Designing a nanobody against an AraC family regulator

The target is an AraC family transcriptional regulator from Aeromicrobium, possibly a single domain of it.

Target sequence: MRQGTGEITVAGVRWNLHAGAMVWVPAGVVHDVALRAGADLLSLYANVDLRPADPSWSRARVLRTDRLLSALVEHLADDAPHPGRRHLCWTLYVDLMADATDLFDSMTLPTDPHARSVAEQILRAPGDPRGIEAWASGAGVSARTLMRAFVRDTGCTFGRWRTLARLNAGAALIVAGEPVHLVAEAVGYRTSSGFIASFRAEFGTTPERYRRRLR

Starting nanobody sequence: QVQLVESGGGLVQAGGSLRLSCAASGSISSFAIMGWYRQAPGKERELVAAITNGGTALYADSVKGRFTISRDNAKNTVYLQMNSLKPEDTAVYYCNFKDFYYSGGGLFLEEYWGKGTPVTVSS

Computed backbone of the complex, before any changes:
Amino acid sequence: MRQGTGEITVAGVRWNLHAGAMVWVPAGVVHDVALRAGADLLSLYANVDLRPADPSWSRARVLRTDRLLSALVEHLADDAPHPGRRHLCWTLYVDLMADATDLFDSMTLPTDPHARSVAEQILRAPGDPRGIEAWASGAGVSARTLMRAFVRDTGCTFGRWRTLARLNAGAALIVAGEPVHLVAEAVGYRTSSGFIASFRAEFGTTPERYRRRLR
Amino acid sequence: QVQLVESGGGLVQAGGSLRLSCAASGSISSFAIMGWYRQAPGKERELVAAITNGGTALYADSVKGRFTISRDNAKNTVYLQMNSLKPEDTAVYYCNFKDFYYSGGGLFLEEYWGKGTPVTVSS
């Protein structure tokens, strides 16, 4: 997705796309694309033999792009390279895609119905200030029960899980061009510096550098 | 389908006031950020003000102290109180709502724009 927003449906699952997003659609998977006015989308079709071997590539993925990936996509899409160069570009593309990370990292949802309901509410409103006691009370369970369900079902503490949800939401807002201090508050951080520190710890880079890399 | 409807624009003399509003129809969602942008002829669209679900507001330097953004979460409505208007404030004003959407493959951001309401400030 070079500019604007759009929607793609793959195997009955809808994704909204923003500039700086790239969608991988496996061969044989039914998909449909709806673009909003002013959106610009580049599409590439790869031979199945070029797909990375990891099973994660057998499913649709929404991925972070960077300047190098975006430039390769544009170069290949224009069909300008002669066959030998096209092969080299595809080889490099596949190599870089093997290291690609999901733009909005998948969150493991709890399987326990109460914990799953809490997790889903947090994903819709990551800036909600409620602590575990309030979430547990609203779900009709004790805080201990809710904490145990998160650890058992997701492998993370509740606090860690919520931090990841907030940072993934923050990354989405950063890619959309929102100012860092507004993003920090929108996803539940008291200070921009606290958000920046957590973002850097999780993504390995600052929010501003992350935005620049995806331009 | 969420649709945003702006109102409150029009012609006003310099030093006057206007109150813009923008309501979302067709949605039960809470919106993470609501905001106002403006675009004068021949210029790029620029942020005027934005407000989070928690009530934290951000303003462009050119409007600080003159404009106030507020939101009514129960009505999914954002307001912009524009005081001490200047001819430089002449533009089409657009509301913008952002919300999070989770679907099987991950967390997504959904963005909605209004059609725009013109504001003209005469000298």

The site centers on a nonpolar helical patch formed by target A169, L173, L182 and A186, bordered by acidic E178 and E185. The nanobody's CDR3 loop also reaches a target strand around W15. Numbering is sequential along each chain and follows no antibody scheme.

All structures and binding outcomes here are computed predictions, and none comes from an experiment. Each candidate makes edits to the template, the best nanobody so far.

1. What does K98->E + F100->L + S103->R + L109->E do? In CDR3, K98 forms a salt bridge with target E178, and F100 rests on target P126, A169 and L173. Binder S103 hydrogen-bonds to the target's R14 backbone, while binder L109 meets target H18, A172 and L173. Result: predicted affinity is far lower, and the template stays. No reliable pose emerges, but placing acids beside E178 and a nonpolar surface is plausibly costly.

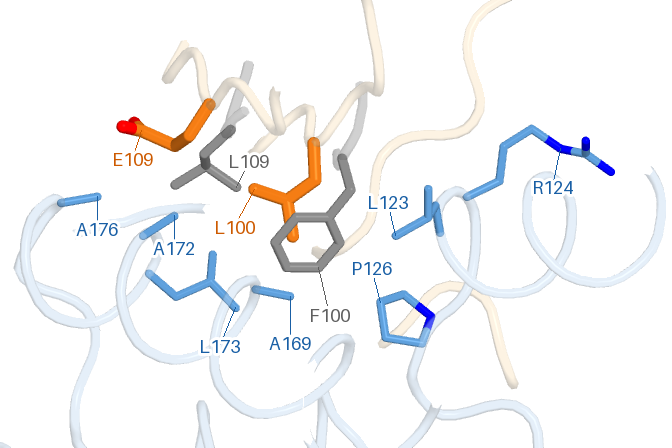
F100->L and L109->E near target P126, A169, A172 and L173, with old side chains gray, new ones orange and target residues blue. The close-ups each come from a single predicted structure, whose polar contacts are dashed; the discussion ignores those that don't recur across predictions.

2. How does Y101->G + S103->R + G106->W + F108->Y fare? In CDR3, Y101 grazes target R14 and N16, S103 bonds to target R14, G106 brushes target F104, and F108 lies against target W15, N16 and F104. Result: predicted affinity is higher, and this becomes the template. Binder W106 spreads over target W15, R61, D102 and F104 through S106. Binder R103 meets target V13 and R14 despite the like charge, Y108 keeps target W15, and G101 has no stable partner. The tryptophan's broad ring may help, though no edit is isolated.

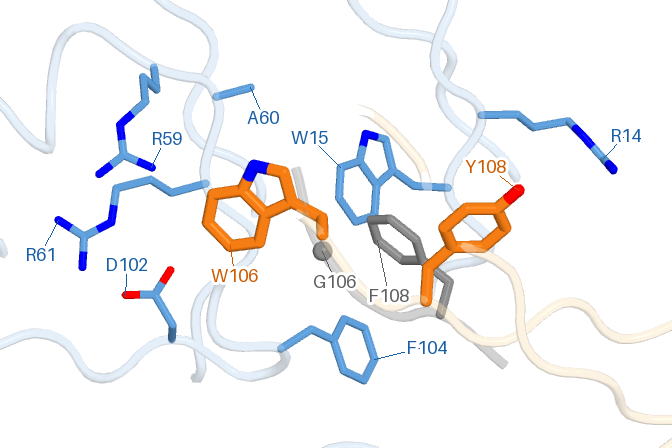
G106->W and F108->Y near target W15, R61, D102 and F104.

3. What about T56->Y + E111->K? T56 in CDR2 touches and hydrogen-bonds to target E185, and the backbone of E111 in CDR3 bonds to target R36. Result: both edits carry forward with higher predicted affinity. Binder Y56 lies along target H181, L182 and E185, and K111 bonds to the target's A176 backbone. The pose shifts, bringing CDR1's F31 onto target A125, G127 and D128. Wider aromatic packing may explain the gain.

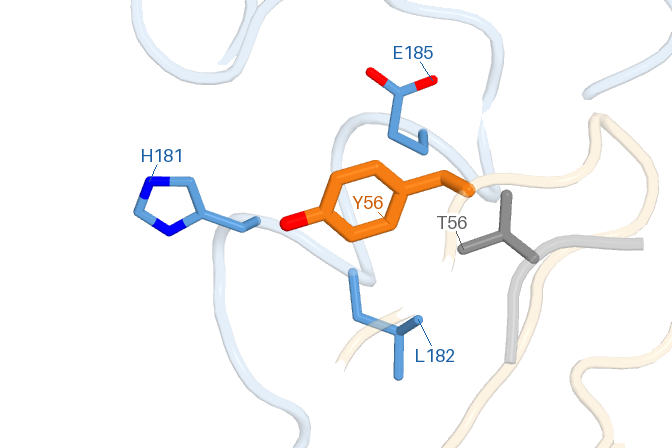
T56->Y beside target H181, L182 and E185.

4. What follows from A50->D, at a CDR2 position resting on target L182? Result: predicted affinity is higher, so D50 joins the template. It keeps that contact but sits near target E178, where repulsion would be expected. Binder R103 now leans on target R124, another like-charge pairing, so the contacts do not readily explain the gain.

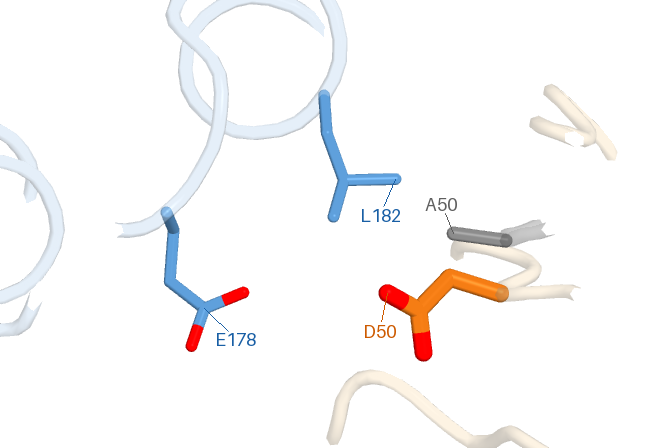
A50->D beside target E178 and L182.

5. How does K98->Y change things, given that this CDR3 lysine lies against target E178? Result: the candidate has lower predicted affinity and is set aside. The nanobody sits differently, with Y98 on target L182. A positive charge probably suits the neighborhood of target E178 and binder D50.

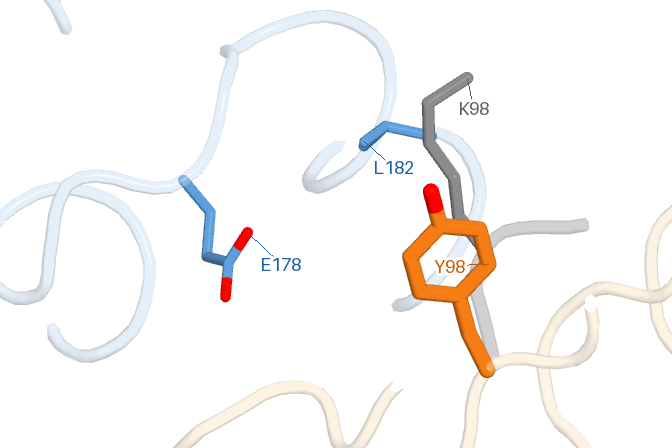
K98->Y with target E178 and L182.

6. What happens with F100->W, where the CDR3 phenylalanine touches target L173 and A186? Result: predicted affinity is far lower. The tryptophan adds target P126, A169 and V187, including a bond to the A169 backbone, but the pose moves and binder F31 loses target A125, G127 and D128. The larger ring seems to gain local contacts at the expense of the overall fit.

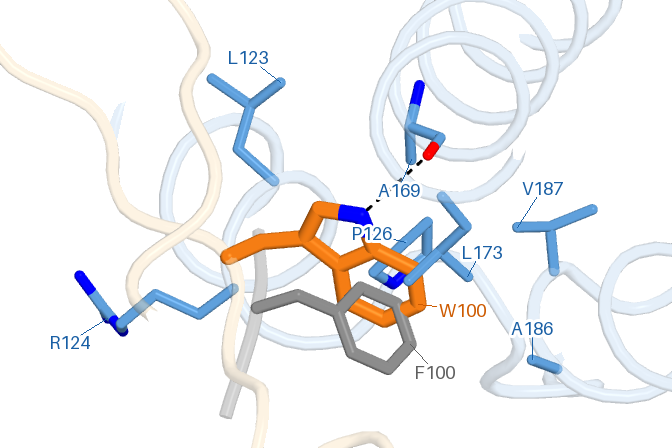
F100->W among target P126, A169, L173, A186 and V187.

7. What comes of S27->E + I33->V + T52->Y + R103->K? In CDR1, S27 skims target R124 and I33 covers target L173, L182 and A186. CDR2's T52 touches target L182 and A186 and bonds to E185, while CDR3's R103 bonds to the target's R124 backbone. Result: far lower predicted affinity leaves the template in place. Without a dependable pose the cause is uncertain, though valine may underfill the nonpolar patch and tyrosine may crowd it.

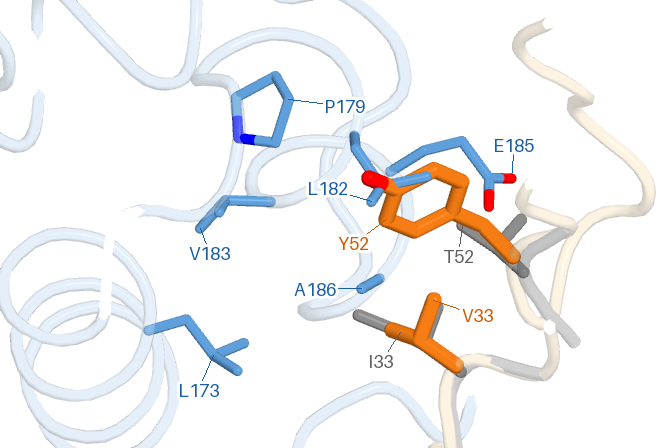
T52->Y and I33->V laid onto the template's pose, near target L173, L182, E185 and A186.

8. Where does F31->L + G104->L lead? CDR1's F31 spans target A125, G127, D128 and P129, while CDR3's G104 has no lasting contact. Result: predicted affinity is far lower. Binder L31 retains only target A125, L104 finds no partner, and R103 lets go of target R124. A flat ring may cover this target loop better, or losing the glycine may strain CDR3.

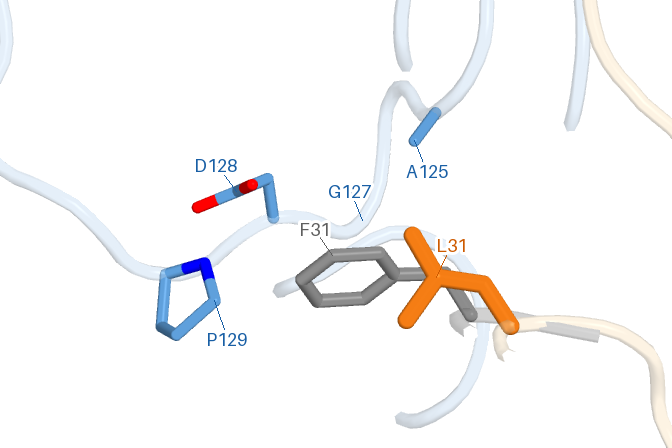
F31->L beside target A125, G127, D128 and P129.

9. What is the effect of T52->M + G54->R + W106->Q + E110->Q? In CDR2, T52 bonds to target E185, which G54 only brushes. In CDR3, W106 now rests on target V13, R14 and W15, and E110 forms a salt bridge with target R36. Result: the candidate is dropped with far lower predicted affinity. Its pose is unresolved, and losing the hydroxyl, the ring or the acid could each contribute.

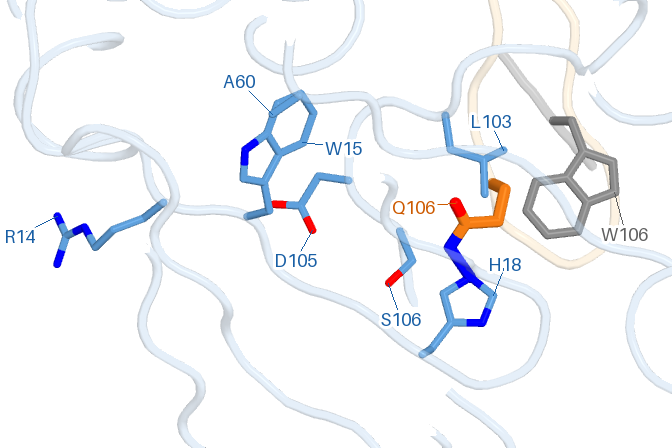
W106->Q near target R14, W15 and D105.

10. What does G105->Q do at a CDR3 position with no steady partner? Result: predicted affinity is lower. The glutamine reaches target H18 and bonds through its backbone to target S106, but the pose shifts and binder F31 slips off its target loop. The new bonds apparently do not repay that rearrangement.

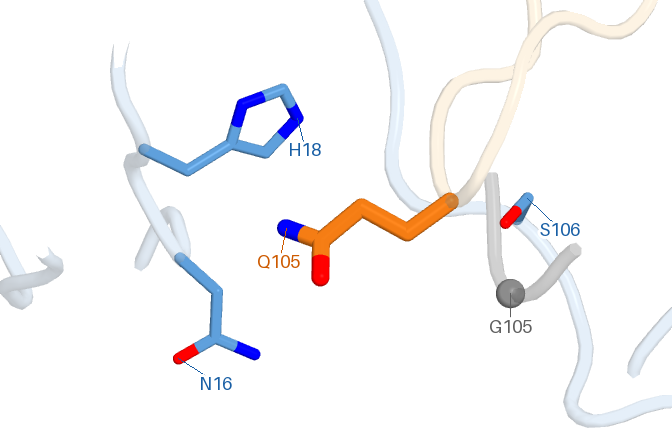
G105->Q with target N16, H18 and S106.

11. And G101->L, where the CDR3 glycine lightly touches target L123, R124 and P126? Result: this edit gives far lower predicted affinity. The leucine makes no stable target contact, and binder F31 again loses its loop contacts as the pose moves. Glycine may permit a CDR3 shape that bulkier residues hinder.

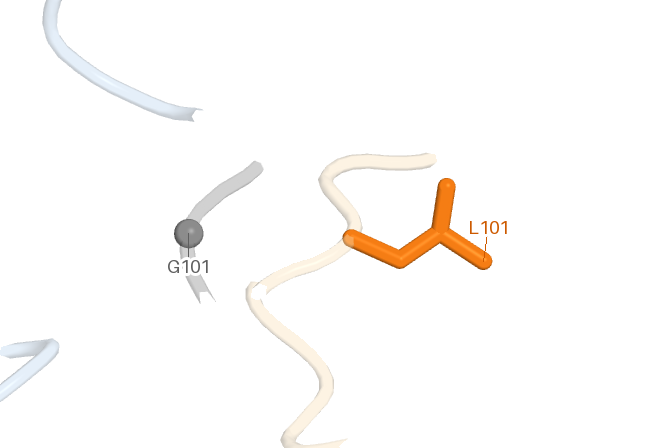
G101->L, with the template laid onto the candidate's pose.

12. How does F100->L + G105->L compare? In CDR3, F100 sits on target L173 and A186, and G105 has no regular contact. Result: predicted affinity is lower, so the template holds. Binder L100 touches target A169 and L173, while L105 reaches target M107, T108 and L109. The accompanying shift pulls binder F31 from its target loop, which may outweigh the added packing.

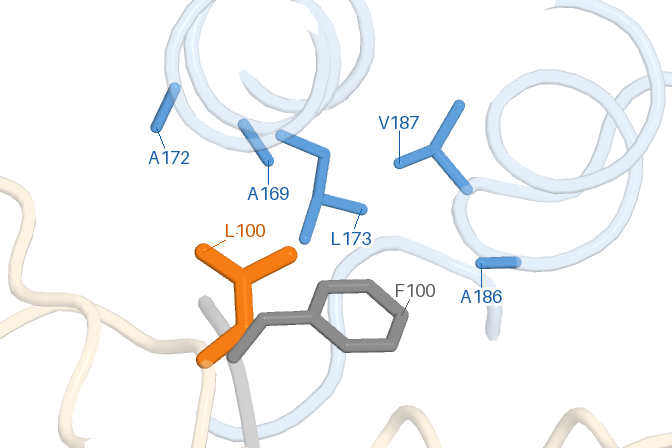
F100->L among target A169, L173 and A186.

13. What about F31->Y + Y56->I + Y102->F + W106->R? Binder F31 covers the target's A125 loop, Y56 meets target H181, L182 and E185, and W106 lies on target V13 through W15. CDR3's Y102 touches target M107 and hydrogen-bonds to target L123 and N168. Result: predicted affinity comes out far lower. Binder Y31 preserves the loop contacts, but I56 keeps only target E185, F102 loses target N168, and R106 leaves the strand to bond with target T101. Lost ring packing and the missing hydroxyl are plausible causes.

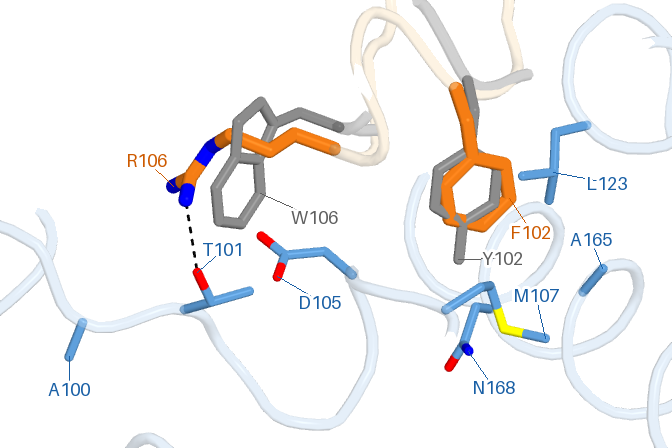
Y102->F and W106->R near target T101, M107, L123 and N168.

14. What happens with S29->Y + Y56->N? CDR1's S29 grazes target A125, and CDR2's Y56 lines target H181, L182 and E185. Result: the pair has far lower predicted affinity. No trustworthy pose is available, but asparagine may cover too little of the helix, or tyrosine may crowd CDR1.

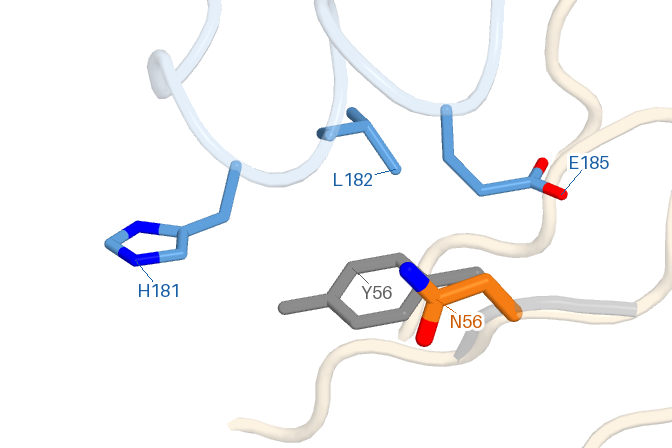
Y56->N laid onto the template's pose, beside target H181, L182 and E185.

15. How does F31->H + F100->M fare? Binder F31 rests on the target's A125 loop, and binder F100 on target L173 and A186. Result: predicted affinity is far lower. The pose is uncertain, though a more polar ring and a flexible chain may be poor substitutes for phenylalanine on these surfaces.

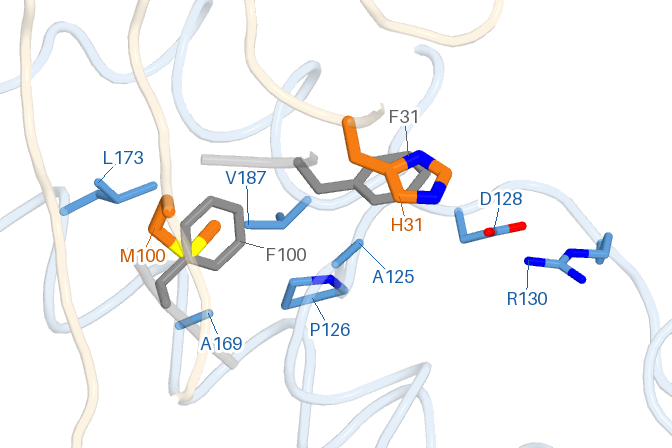
F31->H and F100->M near target A125, D128, A169 and L173.

16. What does Y108->F do, where the CDR3 tyrosine touches target N16? Result: predicted affinity is about unchanged, and the template stays. The phenylalanine has no persistent contact, and binder Y102 loses its packing against target N168. The hydroxyl at binder position 108 appears to matter little.

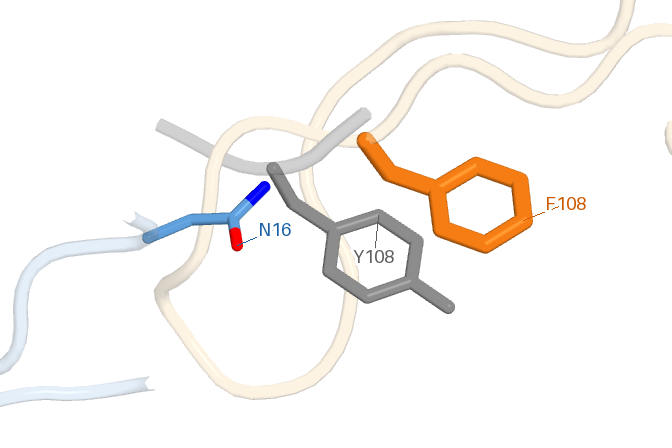
Y108->F beside target N16.

The best design is candidate 4, with far higher predicted affinity than the start and a confidently modelled interface. It carries A50->D + T56->Y + Y101->G + S103->R + G106->W + F108->Y + E111->K.

Final sequence: QVQLVESGGGLVQAGGSLRLSCAASGSISSFAIMGWYRQAPGKERELVADITNGGYALYADSVKGRFTISRDNAKNTVYLQMNSLKPEDTAVYYCNFKDFGYRGGWLYLEKYWGKGTPVTVSS

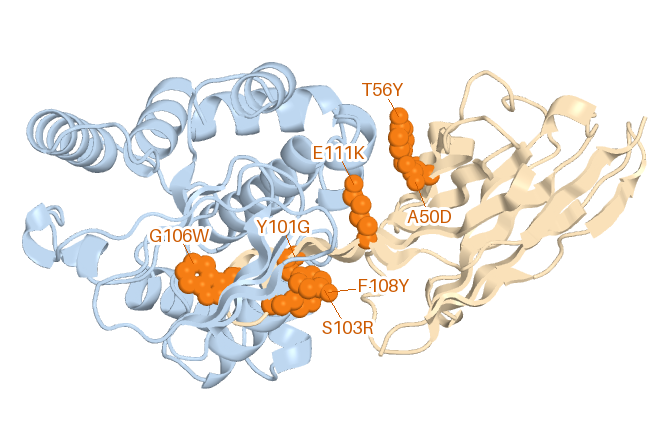
The final complex, with the target pale blue, the nanobody pale orange and side chains that differ from the start as orange spheres.

The predictions favor nonpolar binder residues I33 and F100 over target L173 and A186, with small, hydrogen-bonding T52 and aromatic Y56 beside target E185. Around this core they favor more rings: F31 on the target's A125 loop, Y102 at target L123 and N168, and W106 on the target's W15 strand. Most of these preferences come from combined edits, so their individual weight is uncertain.

Single edits support lysine at binder position 98, phenylalanine at 100, glycine at 101 and 105 and, for unclear reasons, aspartate at 50. Position 108 accepts tyrosine or phenylalanine. The final model also pairs binder E110 with target R36, and binder K111 with target E178. The predictions disfavor extra bulk at binder positions 100, 101 and 105, which can add contacts nearby while pulling F31 away from its target loop.